Side-chain replacements in an antibody Fv against a DUF3783 protein

The target is a DUF3783 domain-containing protein from Lachnospiraceae.

Target sequence: MKETILLFNITDRNTKLKLERILLPLKLRIRRIPVSQYGQTLAALCGLEEPADLPSESAVTPSFSDPMMIFAGLSEMTLDRVLTGLRAQQIRIPYKAILTPTNQHWTPEECFIEIKKEHEQMHGLNQ

Starting Fv, numbered sequentially along each chain: VH: EVQLVESGGGLVQPGRSLRLSCTASGFTLEVYAMSWVRQAPGKGLEWVAEIINDEYDYHTEYAESVKGRFTISRDDSKSIVYLQMNSLRTEDTALYYCTRVLVFGAYPGGKPLYIMLVWGKGTTVTVSS VL: DIQMTQSPSSVSASVGDRVTITCRASQSIYALLNWYQQKPGKAPKLLIYAASILHSGVPSRFSGSGSGTDFTLTISSLQPEDFASYFCQQAYNYPWTFGGGTKVEME

Predicted complex (target, then binder):
């Protein structure tokens, strides 16, 4: 599988430019997922299975609006370069996950719900 | 090259203190959670303590056997993780490893993937009279 | 605390053998189990995470399976460099706990 990063809800121009600075040199497949494709599984979005047929006007408003990143098939070195770059450019995207045999069958919203749940649980430990 | 180098081990008497250091190089420490894992002579692995990065306010966790006696801390500007070990006991005798931990989300029930990716060489702590 | 019971504690094997190591958790940990290899005098190295995902650079002769409470590490054809100790580790809840280890020795 080609190393792939899926990007969701990255609409801020400054953030897009900073991300391009980090990601373009890494020779990754970068997919900015349009809201119309939020009905697909993560596996389909990564090219691991055939896309489902979706209505052409299925979603005008995203089912979730927070930025999210999904990493599929990245080597440890490439992943480190991405994470270090995000930190150096002060990009705060707290919702990040690795594609797994379990979560690849989820839609982006299903994945986001689980990552957000984790994020809230982890912040709750310090309250 | 990614490296973790532990130091500060030695021979001490029960009840005394030691501070271990773990110097990180080849990566940005502030990105990662860090743990200490120990291995008594001829025994298996025992997790000791963990400190998460500033995203989670440097949250710390401890094994019950060391809680109240050991304190994990980090200085990201120096790329160093510390383990302060007070009131040492003979059962604390072990080789102490520092580990770089990768934590990612997206498992059911809001559980992260927790992975000890990089291990140092270890530093030996011997507690005996 | 989640107890991890690993078996066997040791196995004598020859190059080319299929080696199977098991790990049982005292409660369901889903697939949140990691496997590590430790050679004598060396630090542990990650082999497998999330029960079945090979870490980058790990040979394909290594495989992991299981979910819930029962997990298996398999070496399909043992190589000389595979003589080592192997540890499972649950990553479901603090405190993180390891199996007791399996020493794979030359017969």
């Amino acid at each position: 599988m080609k190393e792939t990063i899926l990007l969701f809800n990255i609409t801020d121009r400054n953030t897009k430019l900073k991300l391009e600075r980090i990601l373009l040199p890494l020779k990754l497949r970068i997919r900015r997922i349009p809201v119309s494709q939020y009905g697909q599984t993560l596996a389909a979005l990564c090219g691991l299975e055939e896309p489902a047929d979706l209505p052409s006007e299925s979603a005008v408003t995203p089912s979730f609006s927070d930025p999210m990143m999904i990493f599929a098939g990245l080597s440890e070195m490439t992943l480190d370069r991405v994470l270090t770059g995000l930190r150096a450019q002060q990009i705060r995207i707290p919702y990040k996950a690795i594609l797994t045999p379990t979560n690849q069958h989820w839609t982006p919203e299903e994945c986001f719900i689980e990552i957000k749940k984790e994020h809230e649980q982890m912040h709750g430990l310090n309250q | 090259e990614v490296q973790l180098v532990e130091s500060g081990g030695g021979l001490v008497q029960p009840g005394r203190s030691l501070r271990l250091s773990c110097t990180a190089s080849g990566f940005t420490l502030e990105v990662y959670a860090m743990s200490w894992v120990r291995q008594a002579p001829g025994k298996g692995l025992e997790w000791v303590a963990e400190i998460i990065n500033d995203e989670y306010d440097y949250h710390t966790e401890y094994a019950e056997s060391v809680k109240g006696r050991f304190t994990i801390s980090r200085d990201d500007s120096k790329s160093i993780v510390y383990l302060q070990m007070n009131s040492l006991r003979t059962e604390d005798t072990a080789l102490y490893y520092c580990t770089r931990v990768l934590v990612f989300g997206a498992y059911p029930g809001g559980k992260p993937l927790y992975i000890m990716l990089v291990w140092g060489k270890g530093t030996t702590v011997t507690v005996s009279s | 605390d989640i107890q991890m019971t690993q078996s066997p504690s040791s196995v004598s094997a020859s190059v080319g053998d299929r080696v199977t190591i098991t790990c049982r958790a005292s409660q369901s940990i889903y697939a949140l189990l990691n496997w590590y290899q430790q050679k004598p005098g060396k630090a542990p190295k990650l082999l497998i995470y999330a029960a079945s995902i090979l870490h980058s650079g790990v040979p394909s002769r290594f495989s992991g399976s299981g979910s819930g409470t029962d997990f298996t590490l398999t070496i399909s054809s043992l190589q000389p460099e595979d003589f080592a100790s192997y540890f499972c580790q649950q990553a479901y809840n603090y405190p993180w706990t390891f199996g007791g280890g399996t020493k794979v020795e030359m017969e």

All structures and outcomes here are computed predictions, untested by experiment.

The first variant has threonine in place of VH His59, a CDR-H2 residue that rests against target Leu125. Compared with the starting parent, predicted binding is equivalent, so histidine stays. Threonine only grazes target Met122 and Asn126, which suggests that the Leu125 contact is dispensable.

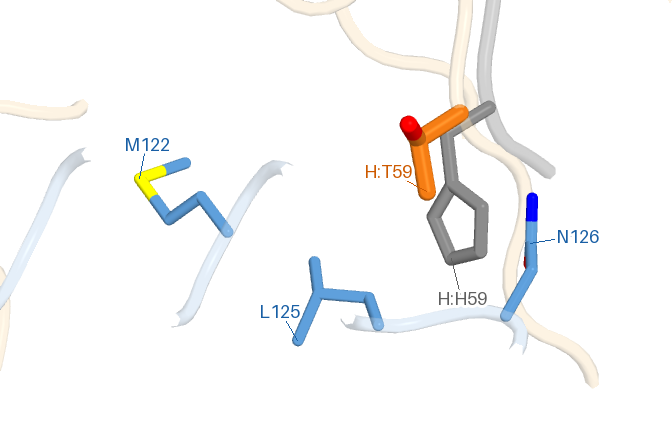
Threonine (orange) in place of VH His59 (gray), with target Met122, Leu125 and Asn126 (blue). Only one of the repeated predictions is pictured each time, with dashes for its possible hydrogen bonds; the discussion ignores those that don't recur across predictions.

Next comes asparagine in place of VH Leu117, which lies in CDR-H3 against target Glu76. This variant gains predicted affinity and becomes the parent. Asparagine hardly reaches Glu76, so the benefit may come from removing a hydrophobic group beside a carboxylate that prefers water or polar partners.

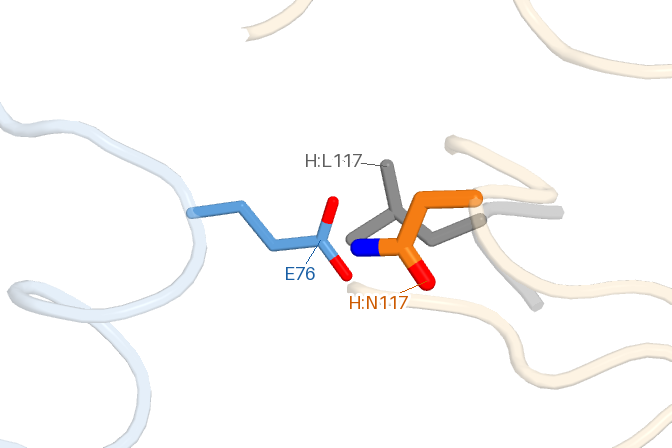
Asparagine in place of VH Leu117, with target Glu76.

Now consider asparagine in place of VH Gly105 and serine in place of VH Tyr107, both in CDR-H3. The glycine backbone hydrogen-bonds to target Glu118, and the tyrosine touches target Thr100 and Thr102. In the model the pair seems to hurt binding, and it is dropped. Asparagine meets target Ala97 and Ile115, and both new residues bond to Glu118, but VH Gly109 and VH Gly110 lose their backbone bonds to target Glu114. The loop may be displaced, though either replacement could be responsible.

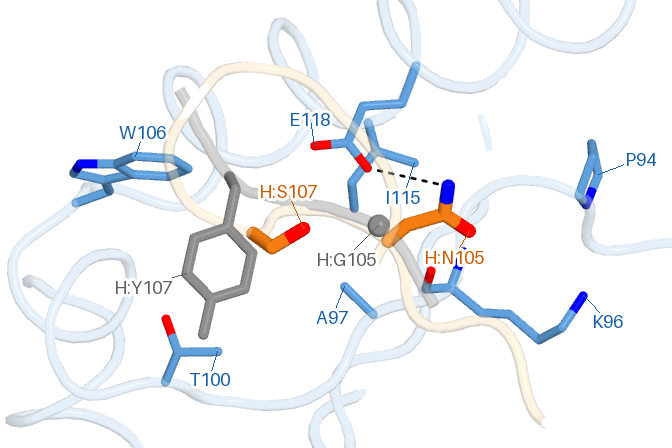
Asparagine and serine in place of VH Gly105 and Tyr107, with target Pro94, Lys96, Ala97, Thr100, Trp106, Ile115 and Glu118.

Another variant combines arginine in place of VH Pro108, which contacts target Thr102 and Trp106, with tyrosine in place of VL Ile53, which contacts target Thr100 and Pro101. Against the parent it likely loses on predicted binding, by a wide margin, and is set aside. Both positions keep their partners, tyrosine bonds to the backbone of target Leu99, and salt bridges appear elsewhere, yet VH Gly109 loses its bond to target Glu114. Losing proline's rigidity or adding tyrosine's bulk may outweigh the new contacts.

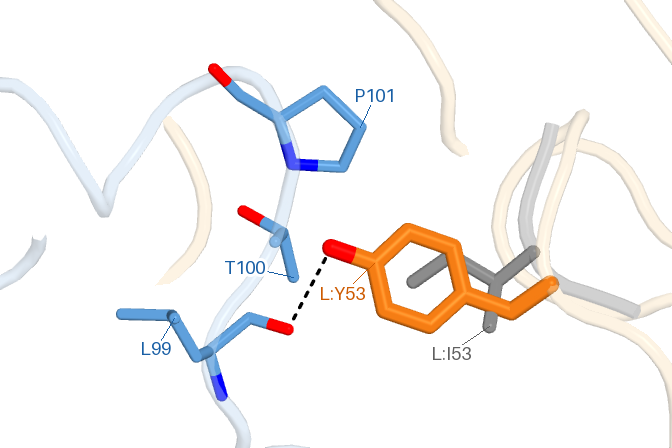
Tyrosine in place of VL Ile53, with target Leu99, Thr100 and Pro101.

Valine in place of VL Ile53 shortens that same CDR-L2 side chain over target Thr100 and Pro101. The variant is predicted to bind as well as the parent, which stands. Valine reaches only Pro101, so packing against Thr100 from here appears to add little.

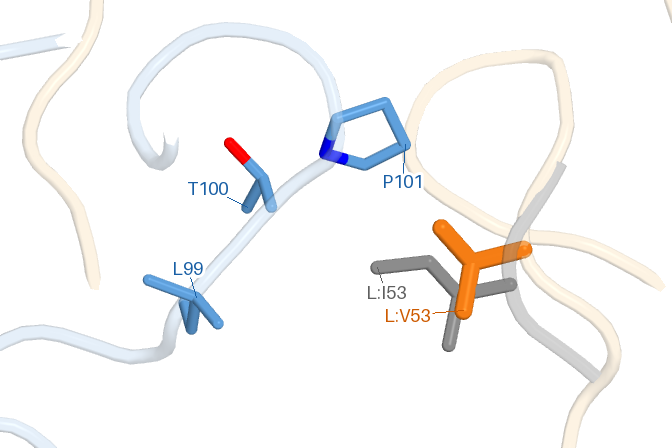
Valine in place of VL Ile53, with target Leu99, Thr100 and Pro101.

Take alanine in place of VH Val31 with leucine in place of VH Tyr56. The valine, in CDR-H1, touches target Leu83; the tyrosine, in CDR-H2, lies against target Met122 and His123 and bonds through its backbone to Asn126. The model estimates greatly diminished binding, and neither is kept. Alanine contacts target Arg87 instead of Leu83, while leucine retains Met122 and Asn126 but loses His123. Poorer packing against the target's helices is a plausible cause, at either site or both.

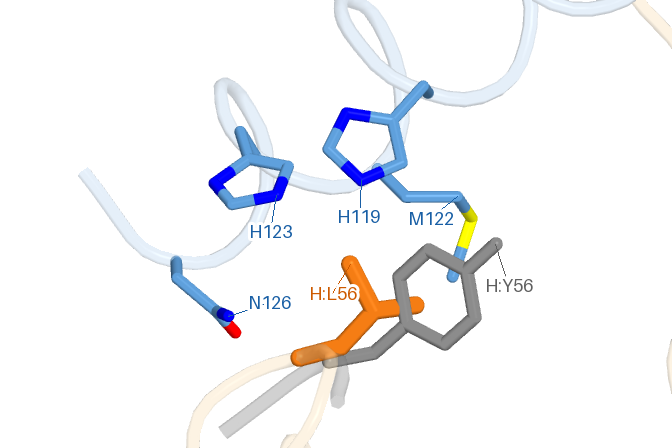
Leucine in place of VH Tyr56, with target His119, Met122, His123 and Asn126.

The next variant has valine in place of VH Thr28, which grazes target Thr84 from CDR-H1, and leucine in place of VH Phe104, which sits among target Phe71, Leu79, Leu83, Lys96, Ala97 and Ile98. Predicted binding is stronger than the parent's, and both carry forward. Valine now packs against Thr84, while leucine keeps the largely hydrophobic site, apart from Leu83 and Ala97. The gain could reflect valine's closer contact, an easier fit for leucine, or both.

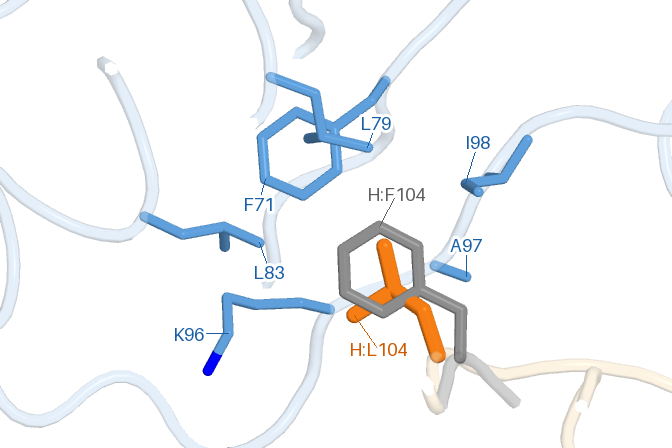
Leucine in place of VH Phe104, with target Phe71, Leu79, Leu83, Lys96, Ala97 and Ile98.

Asparagine in place of VH Ala106 enlarges a CDR-H3 residue that touches target Ile115 and bonds through its backbone to target Asn103. The variant keeps its predicted affinity, and alanine stays. Asparagine packs against target Ala97 and Ile115 and bonds to Asn103 and the Cys111 backbone, while VH Tyr56 loses contact with target His119. The cost of stripping water from the amide may cancel what its bonds provide.

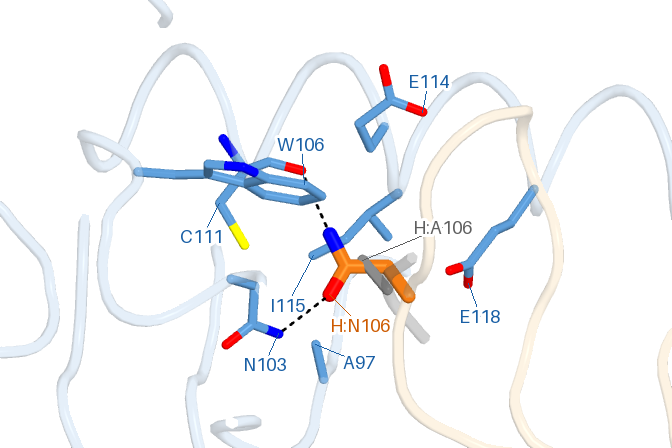
Asparagine in place of VH Ala106, with target Ala97, Asn103, Trp106, Cys111, Glu114, Ile115 and Glu118.

In CDR-H2, threonine goes in place of VH Glu55, whose backbone bonds to target His123. The replacement seems neutral for modelled binding and is not kept. Threonine only brushes target His119 and His123, and VH Gly105 gains a backbone bond to target Lys96. The negative charge appears unnecessary.

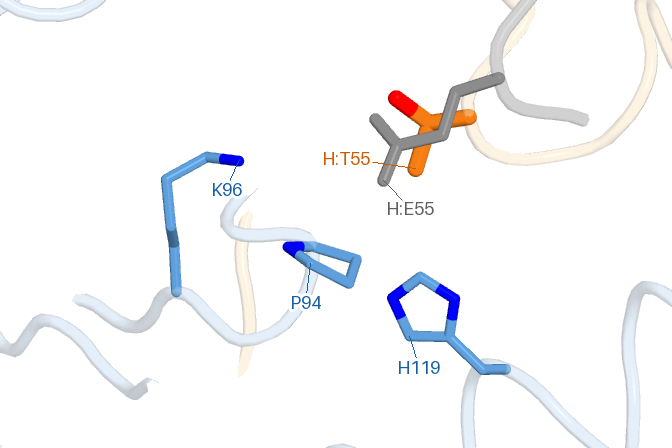
Threonine in place of VH Glu55, with target Pro94, Lys96 and His119.

Now pair histidine in place of VH Tyr32, which bonds to target Asp80, with phenylalanine in place of VH Tyr56, which lies along target His119, Met122 and His123. Against the parent, this variant is expected to lose heavily on binding, and both tyrosines stay. The new rings preserve those contacts, but the backbone bond from VH position 56 to target Asn126 disappears, as does a bond from VL Ser56 to the target Glu76 backbone. With other contacts gained elsewhere, these losses do not readily explain so large an effect.

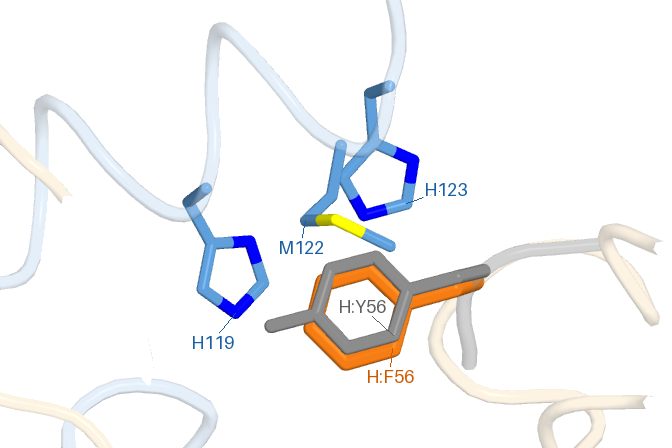
Phenylalanine in place of VH Tyr56, with target His119, Met122 and His123.

Another variant puts tryptophan in place of both VH Ile52 and VH Tyr114, each just within reach of target Met122. Set against the parent, it is predicted to be an equivalent binder and is not adopted. Both tryptophans and VH Val103 now press on Met122, while VH Tyr56 loses target His119. Extra packing around this methionine apparently brings no net benefit.

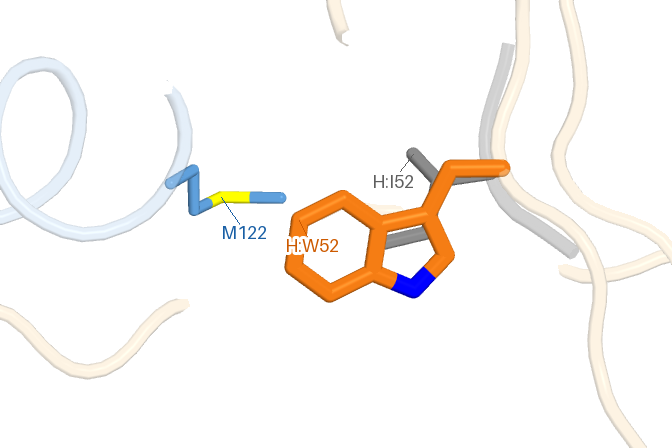
Tryptophan in place of VH Ile52, with target Met122.

Next are glutamate in place of VH Tyr107, which in this parent touches target Thr102, and glycine in place of VL Tyr30, a CDR-L1 residue without lasting target contact. The model estimates improved binding, and this variant becomes the parent. Glutamate packs against target Thr100 and hydrogen-bonds to it; VH Gly105 gains a backbone bond to target Lys96, while VH Ala106 leaves target Ile115. A polar partner plausibly suits the threonine, but VL Gly30, though it makes no stable contact, could contribute indirectly.

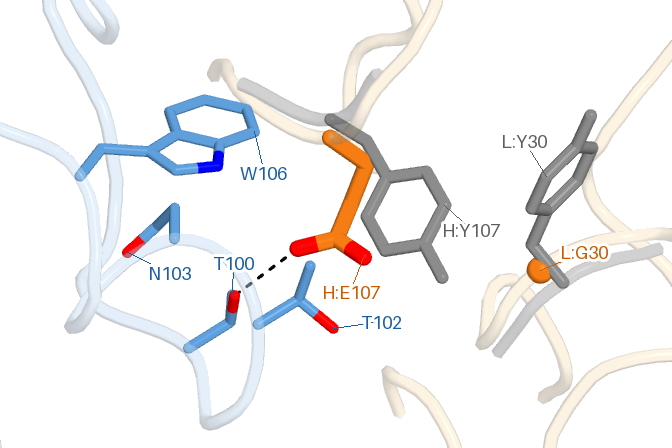
Glutamate in place of VH Tyr107 and glycine in place of VL Tyr30, with target Thr100, Thr102, Asn103 and Trp106.

Consider methionine in place of VH Leu104, which contacts target Phe71, Leu79, Lys96 and Ile98, with glutamine in place of VH Glu107, the partner of target Thr100. The variant retains its predicted affinity, leaving the parent unchanged. Methionine trades target Leu79 for Leu83 and Ala97, glutamine still bonds to Thr100, and VL His55 loses a bond to target Glu76. Unless opposing effects cancel, the hydrophobic site accepts different shapes and Thr100 needs no charged partner.

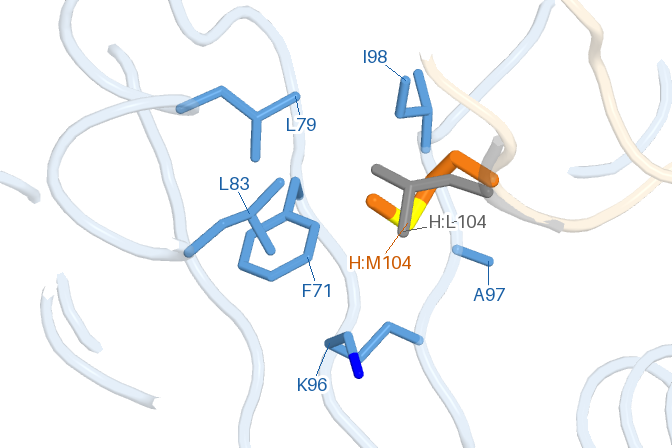
Methionine in place of VH Leu104, with target Phe71, Leu79, Leu83, Lys96, Ala97 and Ile98.

Phenylalanine in place of VH Tyr114 removes the hydroxyl from a CDR-H3 residue that skims target Met122. It likely ties with the parent on computed binding, so tyrosine stays. The ring now rests on Met122, again suggesting that added contact there earns little.

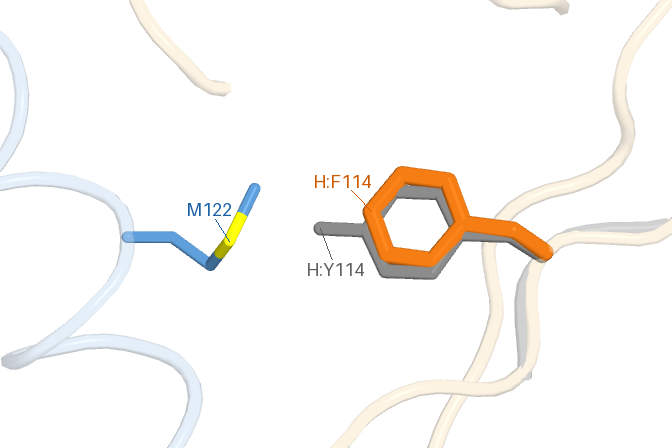
Phenylalanine in place of VH Tyr114, with target Met122.

Serine in place of VH Asp57 removes a CDR-H2 charge that lightly touches target Asn126. Modelled binding seems unaffected, and the parent stands. Serine has no lasting target contact, and VH Gly109 loses its bond to target Gln121. The position is probably peripheral.

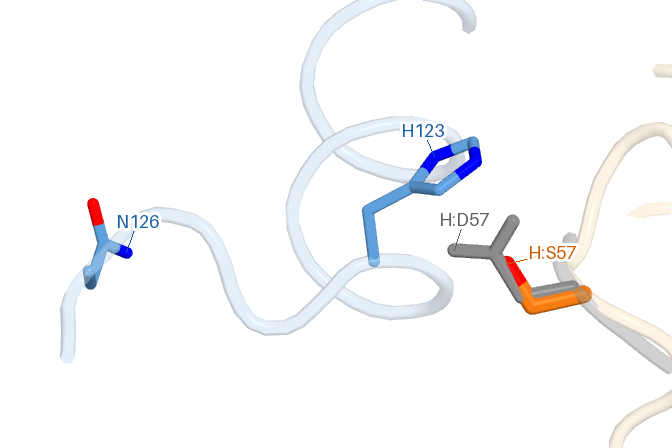
Serine in place of VH Asp57, with target His123 and Asn126.

The best design carries VH Val28, VH Leu104, VH Glu107, VH Asn117 and VL Gly30, and is predicted to bind far better than the start.

Its sequence: VH: EVQLVESGGGLVQPGRSLRLSCTASGFVLEVYAMSWVRQAPGKGLEWVAEIINDEYDYHTEYAESVKGRFTISRDDSKSIVYLQMNSLRTEDTALYYCTRVLVLGAEPGGKPLYIMNVWGKGTTVTVSS VL: DIQMTQSPSSVSASVGDRVTITCRASQSIGALLNWYQQKPGKAPKLLIYAASILHSGVPSRFSGSGSGTDFTLTISSLQPEDFASYFCQQAYNYPWTFGGGTKVEME

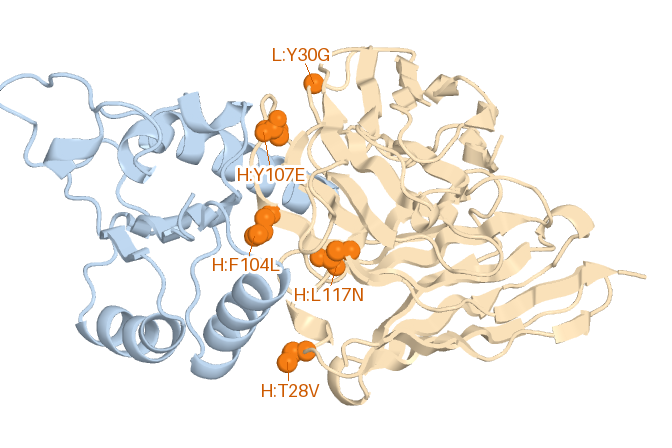
The final complex, with the target pale blue, the binder pale orange and side chains that differ from the start as orange spheres.

Against this target, the predictions favor an interface centered on CDR-H3. VH position 104 suits a hydrophobic side chain, leucine or methionine, against target Phe71 and Ile98. VH position 107 suits glutamate or glutamine bonding to target Thr100, and VH position 117 does better with polar asparagine than with leucine beside target Glu76. The glycines at VH 105, 109 and 110 supply backbone bonds to target Lys96, Ile98, Glu114 and Gln121, while VH Pro108 rests on target Trp106.

Along the target's helices, the favored design sets VH Val28 and VH Val31 against Thr84 and Leu83, VH Tyr32 against Asp80, and VH Tyr56 against His119, Met122 and His123. VH Asp54 and VH Arg100 form salt bridges with target Arg87 and Glu76, although no variant probes them.

The predictions argue against disturbing VH Val31, Tyr32, Tyr56, Gly105 or Pro108, or enlarging VL Ile53, with the caution that each warning comes from paired replacements. They also give no reason to add bulk around target Met122, where more contact does not bring stronger predicted binding.